# Designing a nanobody against HisH, one side chain at a time

Target, imidazole glycerol phosphate synthase subunit HisH: MTHTAIVHLGAGNTASVLFALERLGADARITADPVEIAEAERLVLPGVGAAGYAMEQMAALGLTDIIKGFERPLLGLCLGQQLLFAESEENGGASMLGFIPGRVTRMPVRDDLPVPHMGWSQLHNLEDDPLLQGVVEGDYAYFVHSYACPDTPATIACADYGAEVPAMVRTGNRWGCQFHPERSAKAGARILKNFLELPA

Starting binder, a nanobody of 118 residues: QVQLVESGGGLVQAGGSLRLSCAASGSIYDIIYMGWYRQAPGKERELVAAINEEGDRTYYADSVKGRFTISRDNAKNTVYLQMNSLKPEDTAVYYCAAEPFYLDGLYWGQGTQVTVSS

Residues are numbered sequentially along each chain as shown, so the binder's numbers do not follow an antibody numbering scheme.

## The site

HisH is the glutamine-hydrolysing subunit of an enzyme in histidine biosynthesis. The nanobody was modelled against a surface with two characters. One side is helical, with Ala15, Ser16, Leu18, Phe19, Glu22 and Arg23, and next to it lie the strand residues Arg29 and Ile30. The other side is built from strands and loops, with Tyr142, Val144, His180, Glu182 and Arg183.

In the starting model, the binder's CDR1 and CDR2 covered the helical side. Tyr33 rested on Ala15 and Ser16, while Asn52, Arg57 and Tyr59 gathered around Phe19. CDR3 reached the strands and loops, and the framework residue Asp62 formed a salt bridge with the target's Arg29.

Structures and outcomes here are all computed, not measured: every effect described comes from how a structure prediction model scored the interface. Each variant was compared with the running best, which changed only when a variant surpassed it.

## CDR3 and its CDR1 neighbour

The first variant carried Asp104Val. Asp104, in the binder's CDR3, lay against the target's Val144. The swap is expected to reduce affinity, so the starting design remained the running best. Val104 still touched Val144, and the binder even gained contacts elsewhere, so the contact list does not explain the drop. The loss of a negative charge in a partly polar area may have contributed.

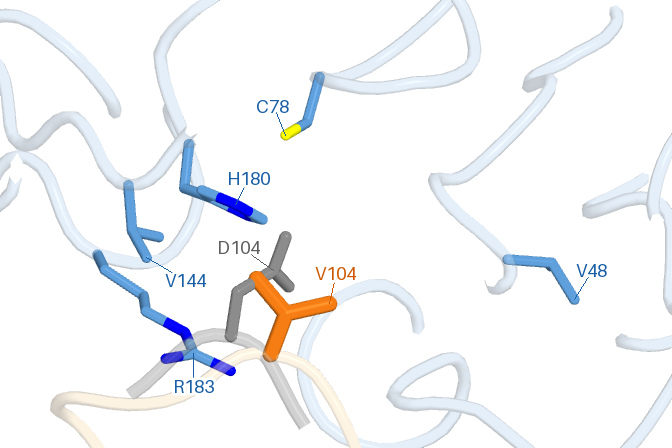
Asp104Val in close-up, with the old side chain in gray, the new one in orange and target residues including Val144, His180 and Arg183 in blue. These views use one predicted model apiece and draw its polar contacts as dashes; the text counts only contacts that most of the models share.

Next came Phe101Tyr. In CDR3, Phe101 pressed its ring against the target's Tyr142 and Arg183, and its backbone hydrogen-bonded to Arg183. The variant was inferior by the score and was set aside. Tyr101 kept those contacts, and its side chain added a hydrogen bond to the backbone of Arg183. The new hydroxyl may have cost more to bury than that bond returned.

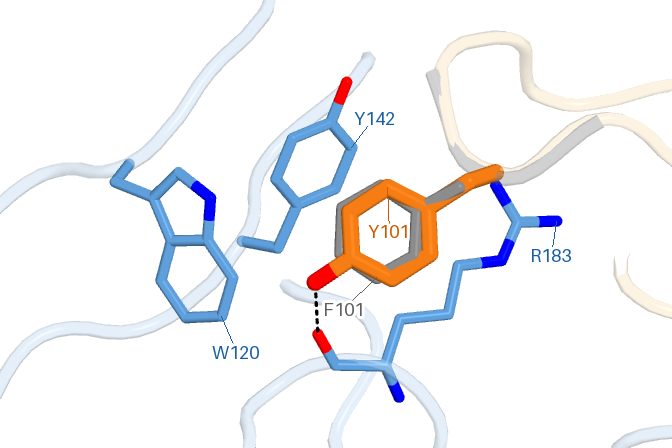
Phe101Tyr beside the target's Trp120, Tyr142 and Arg183.

Glu99Gln tested a charge. The binder's Glu99 formed a salt bridge with the target's Arg183, hydrogen-bonded to Ser16 and touched Asn13, though it also sat near the like-charged Glu182. Predicted binding was reduced, and Glu99 stayed. Gln99 hydrogen-bonded to Asn13 instead, but a neutral side chain cannot form a salt bridge with Arg183, which is the likely reason for the loss.

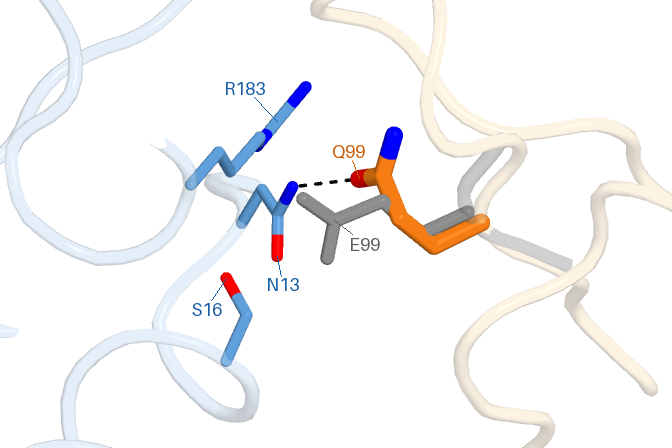
Glu99Gln near the target's Asn13, Ser16 and Arg183.

The following variant moved to CDR1 with Ile32Val. Ile32 made only marginal contact with the target's Ser16 and Arg183. Predicted binding was essentially unchanged, and the running best stood. Val32 had no steady contact with the target. Because the original residue contributed so little there, trimming it probably had little to take away.

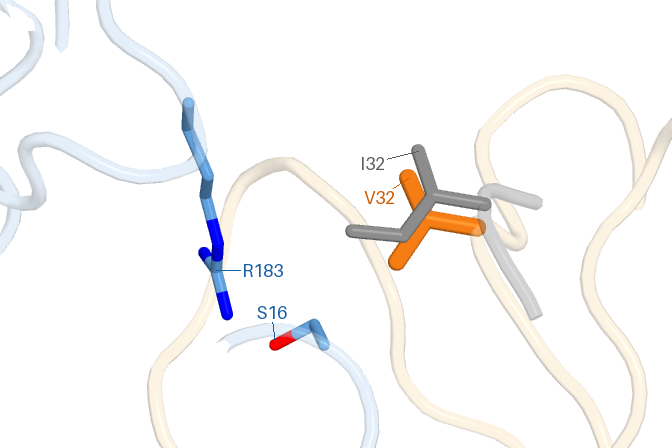
Ile32Val near the target's Ser16 and Arg183.

Phe101Leu returned to the ring against Tyr142 and Arg183, replacing it with a branched aliphatic side chain. The swap is expected to hurt badly, and it was not kept. The model found no reliable placement for this binder, leaving no contacts to interpret. Leucine is nonpolar too, so the missing aromatic ring is a reasonable suspect.

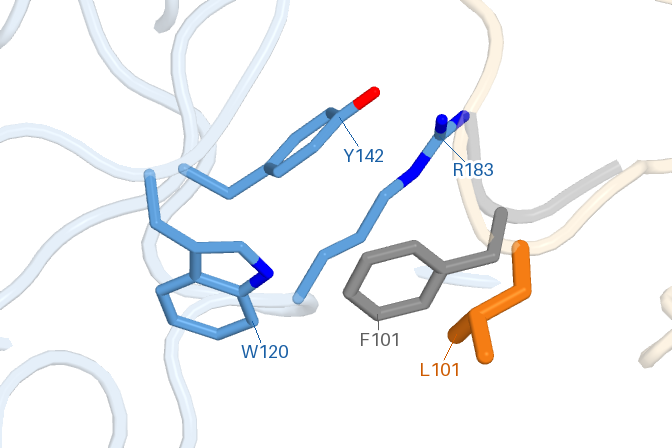
Phe101Leu at the target's Trp120, Tyr142 and Arg183.

With Asp104Trp, the small acidic residue beside the target's Val144 became a large aromatic one. This variant was far inferior by the score, so Asp104 remained. Again, no dependable arrangement emerged. Tryptophan adds considerable bulk while removing the charge, and either change could be responsible.

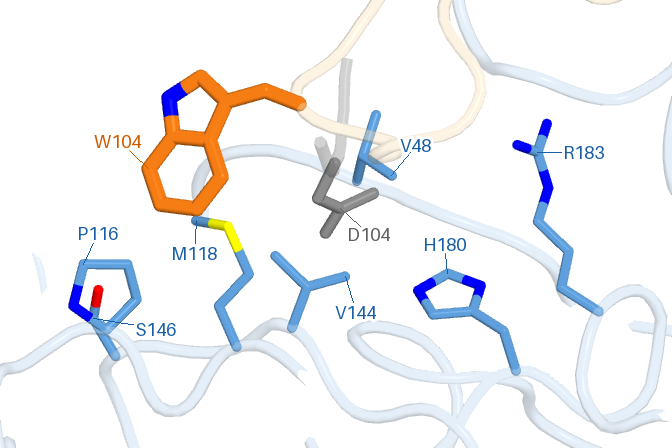
Asp104Trp among target residues including Val48, Met118, Val144 and His180.

Phe101Glu put a negative charge where the ring had met Tyr142 and Arg183. It is predicted to weaken binding greatly, and Phe101 was retained. The model could not place this binder with confidence either. Opposite charge to Arg183 evidently did not make up for the lost ring in the prediction, perhaps because a charged group is costly to bury.

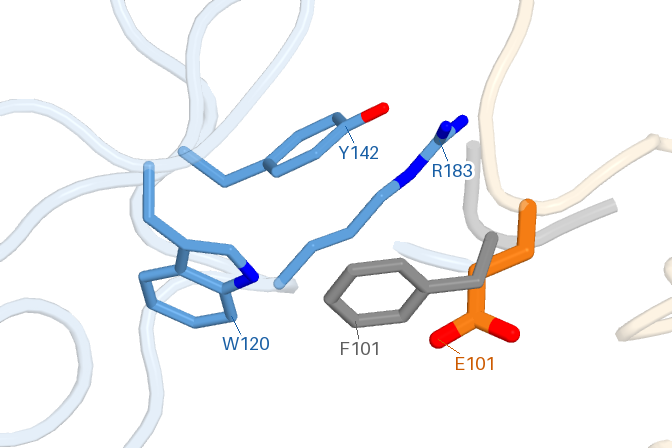
Phe101Glu at the target's Trp120, Tyr142 and Arg183.

Tyr102Phe involved the neighbouring CDR3 residue. Tyr102 hydrogen-bonded to the target's Tyr142 through its backbone, with no listed side-chain contact. The swap is expected to enhance affinity, and Phe102 was carried forward in a new running best. The backbone bond survived, and the Phe102 ring now lay against Tyr142. Removing the polar hydroxyl probably suited this ring-to-ring contact.

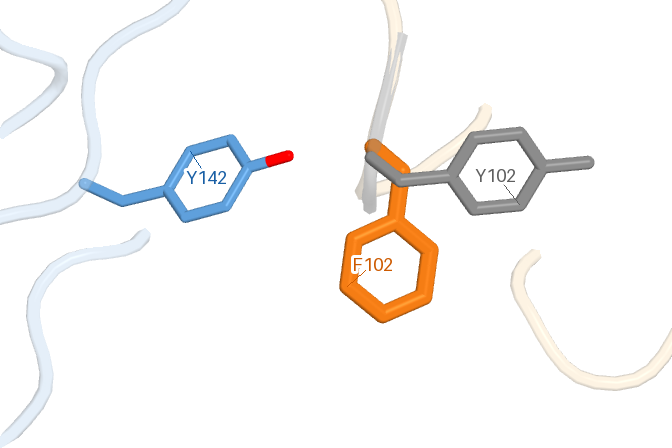
Tyr102Phe beside the target's Tyr142.

## CDR1 and CDR2 along the helices

Tyr33Trp came next, in CDR1. In the running best, Tyr33 lay on the target's Ala15, Ser16 and Phe19, and its side chain hydrogen-bonded to the backbone of Gly12. The variant was superior by the score and became the running best. Trp33 covered the same three residues but lost the bond to Gly12. Its larger aromatic surface may have more than repaid that loss.

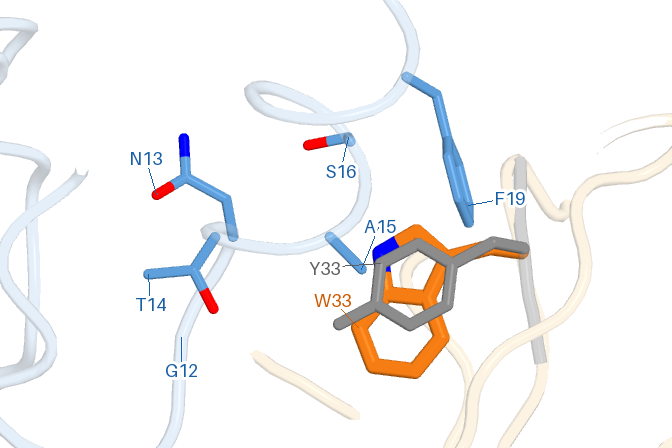
Tyr33Trp over target residues including Gly12, Ala15, Ser16 and Phe19.

In CDR2, Arg57Met replaced a charged side chain with a nonpolar one. Arg57 touched Phe19 and Glu22 on the target and formed a salt bridge with Glu22, but it also sat close to the like-charged Arg23. The swap is predicted to strengthen binding, and Met57 joined the running best. It touched Phe19, Glu22 and Arg23. Elsewhere, Leu47 gained a backbone hydrogen bond to His8, while Leu106 lost its contacts with Ala11 and Gly12. Relief from the repulsion with Arg23 may have outweighed the lost salt bridge.

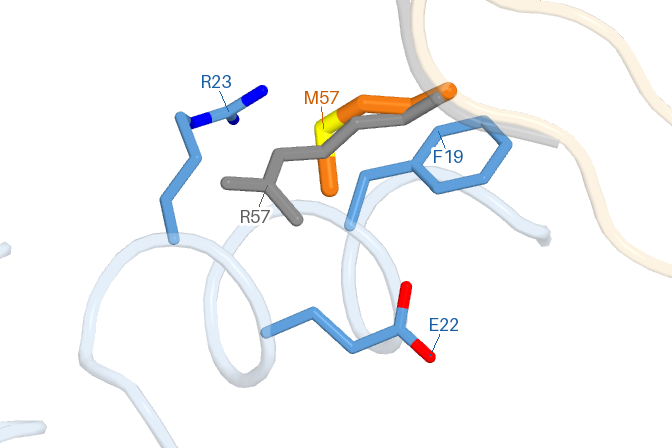
Arg57Met near the target's Phe19, Glu22 and Arg23.

Tyr59Phe removed a single hydroxyl from CDR2. Tyr59 lay against the target's Leu18, Phe19 and Ile30. Predicted binding was greatly reduced, and Tyr59 stayed. Phe59 touched Arg23 instead of its former partners, and Leu47 lost its bond to His8. No hydrogen bond from the Tyr59 side chain to the target had been listed, so the contacts show what was lost but not why the hydroxyl mattered.

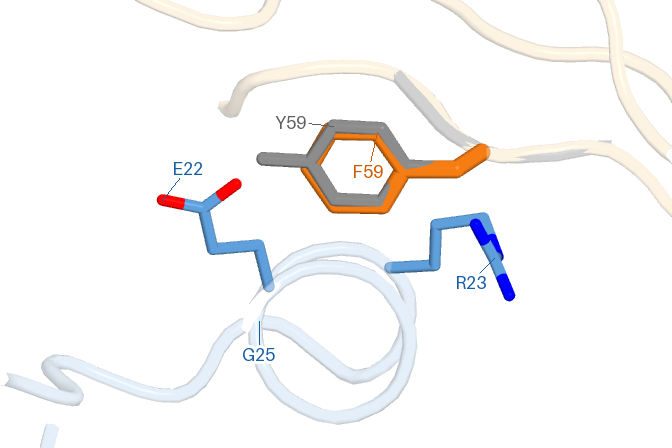
Tyr59Phe near the target's Glu22, Arg23 and Gly25, with the old binder laid onto the new pose.

## CDR3 and CDR2 in the updated interface

Pro100Asp introduced a charge in CDR3, where Pro100 had only grazed the target's Arg183. The swap is expected to hurt, and it was dropped. Asp100 had no more than the same faint contact. Ala50 and Leu106 gained contacts, but Ile32 lost Arg183 and Leu47 lost its bond to His8. One possible reason is that the new charge found no firm partner on the target.

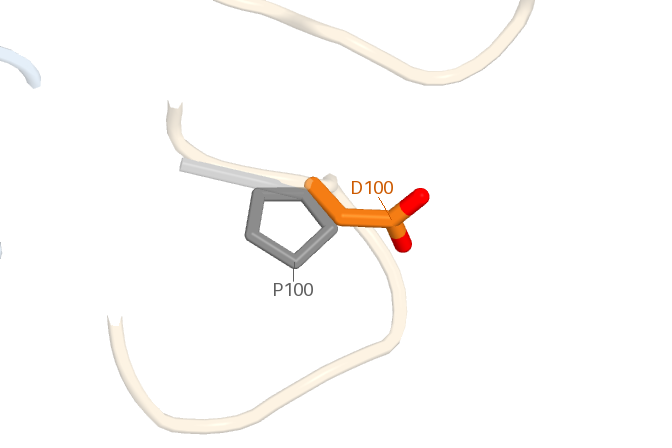
Pro100Asp in CDR3, with no target residue close enough to be drawn.

Leu103Ile changed only the shape of an aliphatic side chain. The listed link from Leu103 to the target was a backbone hydrogen bond to Arg183. By the score, the variant was on a par with the running best, which was left as it was. Ile103 kept the backbone bond, and with no side-chain contact to disturb, a modest change of shape probably mattered little.

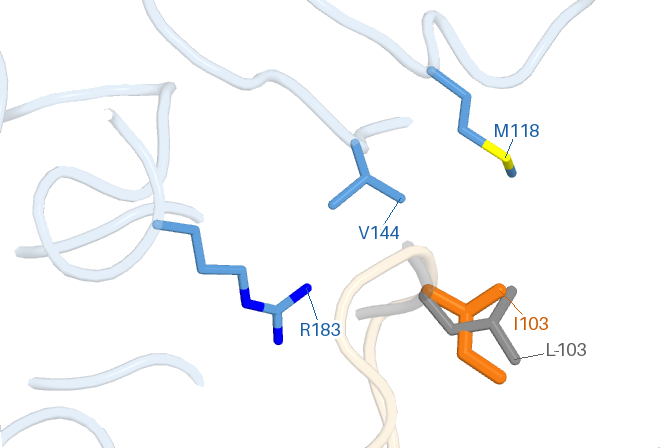
Leu103Ile near the target's Met118, Val144 and Arg183.

Asp104Val was then tried again, now in the improved background. Here Asp104 touched Val144 and also hydrogen-bonded to the target's His180. The swap is expected to reduce affinity severely, so Asp104 was kept. Val104 lay against Val48 and Val144, but valine's side chain cannot replace the hydrogen bond to His180. That loss is a plausible part of the penalty.

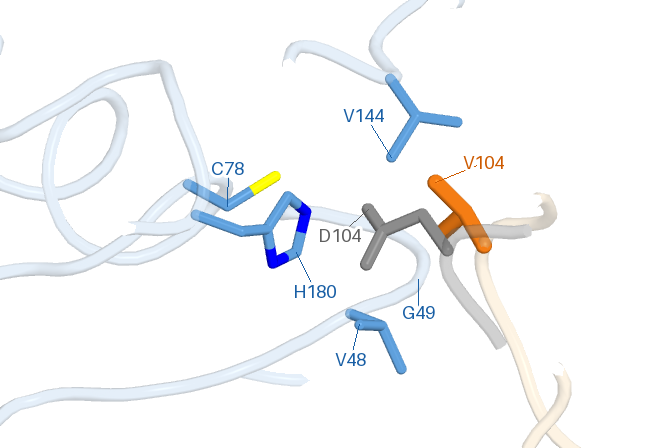
Asp104Val in the later background, near target residues including Val48, Val144 and His180.

Met57Tyr put an aromatic ring at the CDR2 position where Met57 touched the target's Phe19, Glu22 and Arg23. The variant was inferior by the score, and Met57 remained. Tyr57 touched the same three residues, so the contacts do not account for the result. The ring's bulk or its polar hydroxyl may have fitted less well.

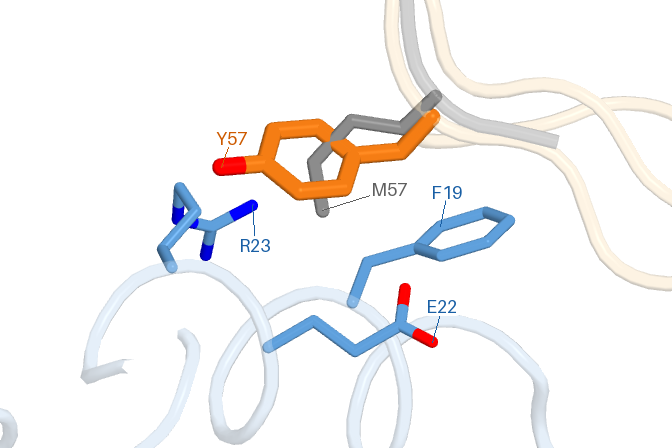
Met57Tyr near the target's Phe19, Glu22 and Arg23.

Pro100Phe placed a large ring at the CDR3 position that had only grazed Arg183. It is predicted to weaken binding severely, and Pro100 stayed. Phe100 gained no firm contact of its own, while neighbouring Phe101 lost Tyr142, Arg183 and its backbone hydrogen bond. The added bulk probably disturbed that neighbour.

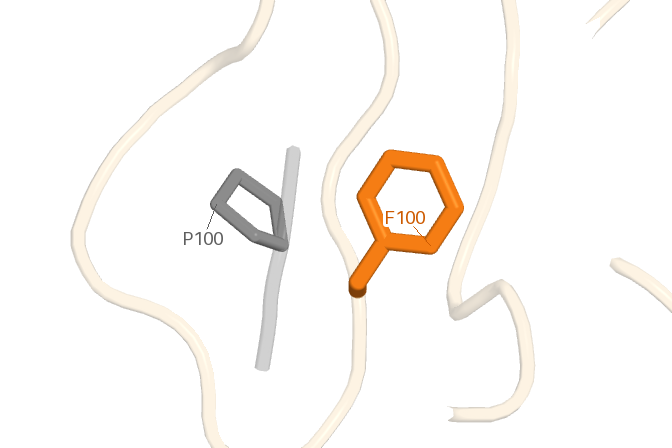
Pro100Phe in CDR3, with no target residue close enough to be drawn.

Leu103Tyr enlarged the side chain at the position held by a backbone bond to Arg183. Predicted binding was about the same, and Leu103 was kept. Tyr103 preserved the backbone bond and added contact with the target's Met118. Any benefit from that contact may have been offset by the cost of burying a polar hydroxyl.

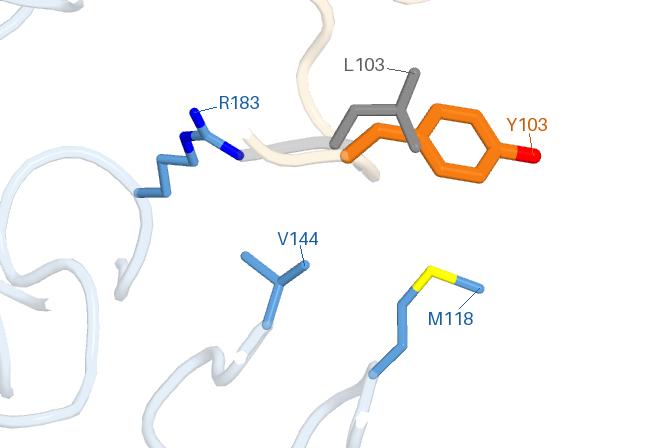
Leu103Tyr near the target's Met118, Val144 and Arg183.

## The final sequence

The overall best design combined Tyr102Phe, Tyr33Trp and Arg57Met, and was superior to the starting design by a wide margin in the prediction.

Final binder: QVQLVESGGGLVQAGGSLRLSCAASGSIYDIIWMGWYRQAPGKERELVAAINEEGDMTYYADSVKGRFTISRDNAKNTVYLQMNSLKPEDTAVYYCAAEPFFLDGLYWGQGTQVTVSS

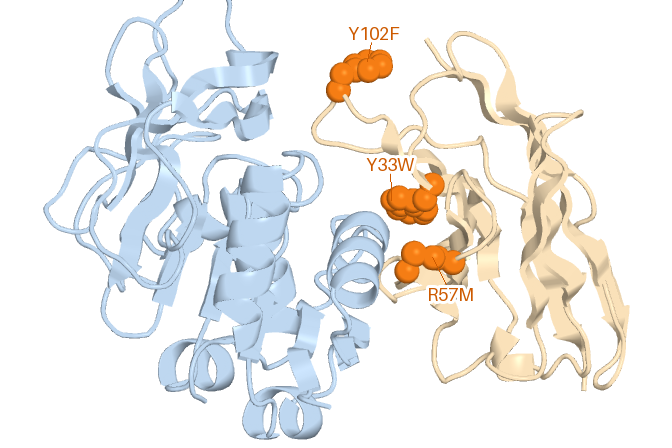
The final complex, with the target in pale blue, the binder in pale orange and the side chains that differ from the start as orange spheres.

## What this target wants from a binder

On the helical side, the predictions favor broad, mostly nonpolar coverage around Phe19. Tryptophan was preferred to tyrosine at position 33, and methionine to both arginine and tyrosine at position 57. Position 59 favored tyrosine over phenylalanine, for reasons the contacts leave open.

On the strand and loop side, position 101 favored phenylalanine over tyrosine, leucine and glutamate, and position 102 favored phenylalanine over tyrosine. A hydroxyl is therefore neither good nor bad in general here; its predicted value depended on the position.

Charge is best kept where it has a partner. Glu99 paired with Arg183 and outscored glutamine, while Asp104, which hydrogen-bonded to His180 in the final model, outscored valine twice and tryptophan once. Asp62, paired with Arg29, looks worth keeping, although no swap tested it.

Proline was favored over aspartate and phenylalanine at position 100, so added charge or bulk is best avoided there. Position 103 tolerated isoleucine and tyrosine while its backbone bond held, and position 32 tolerated valine in the starting background. These two positions offer the most freedom among those tested, though neither yielded a predicted gain.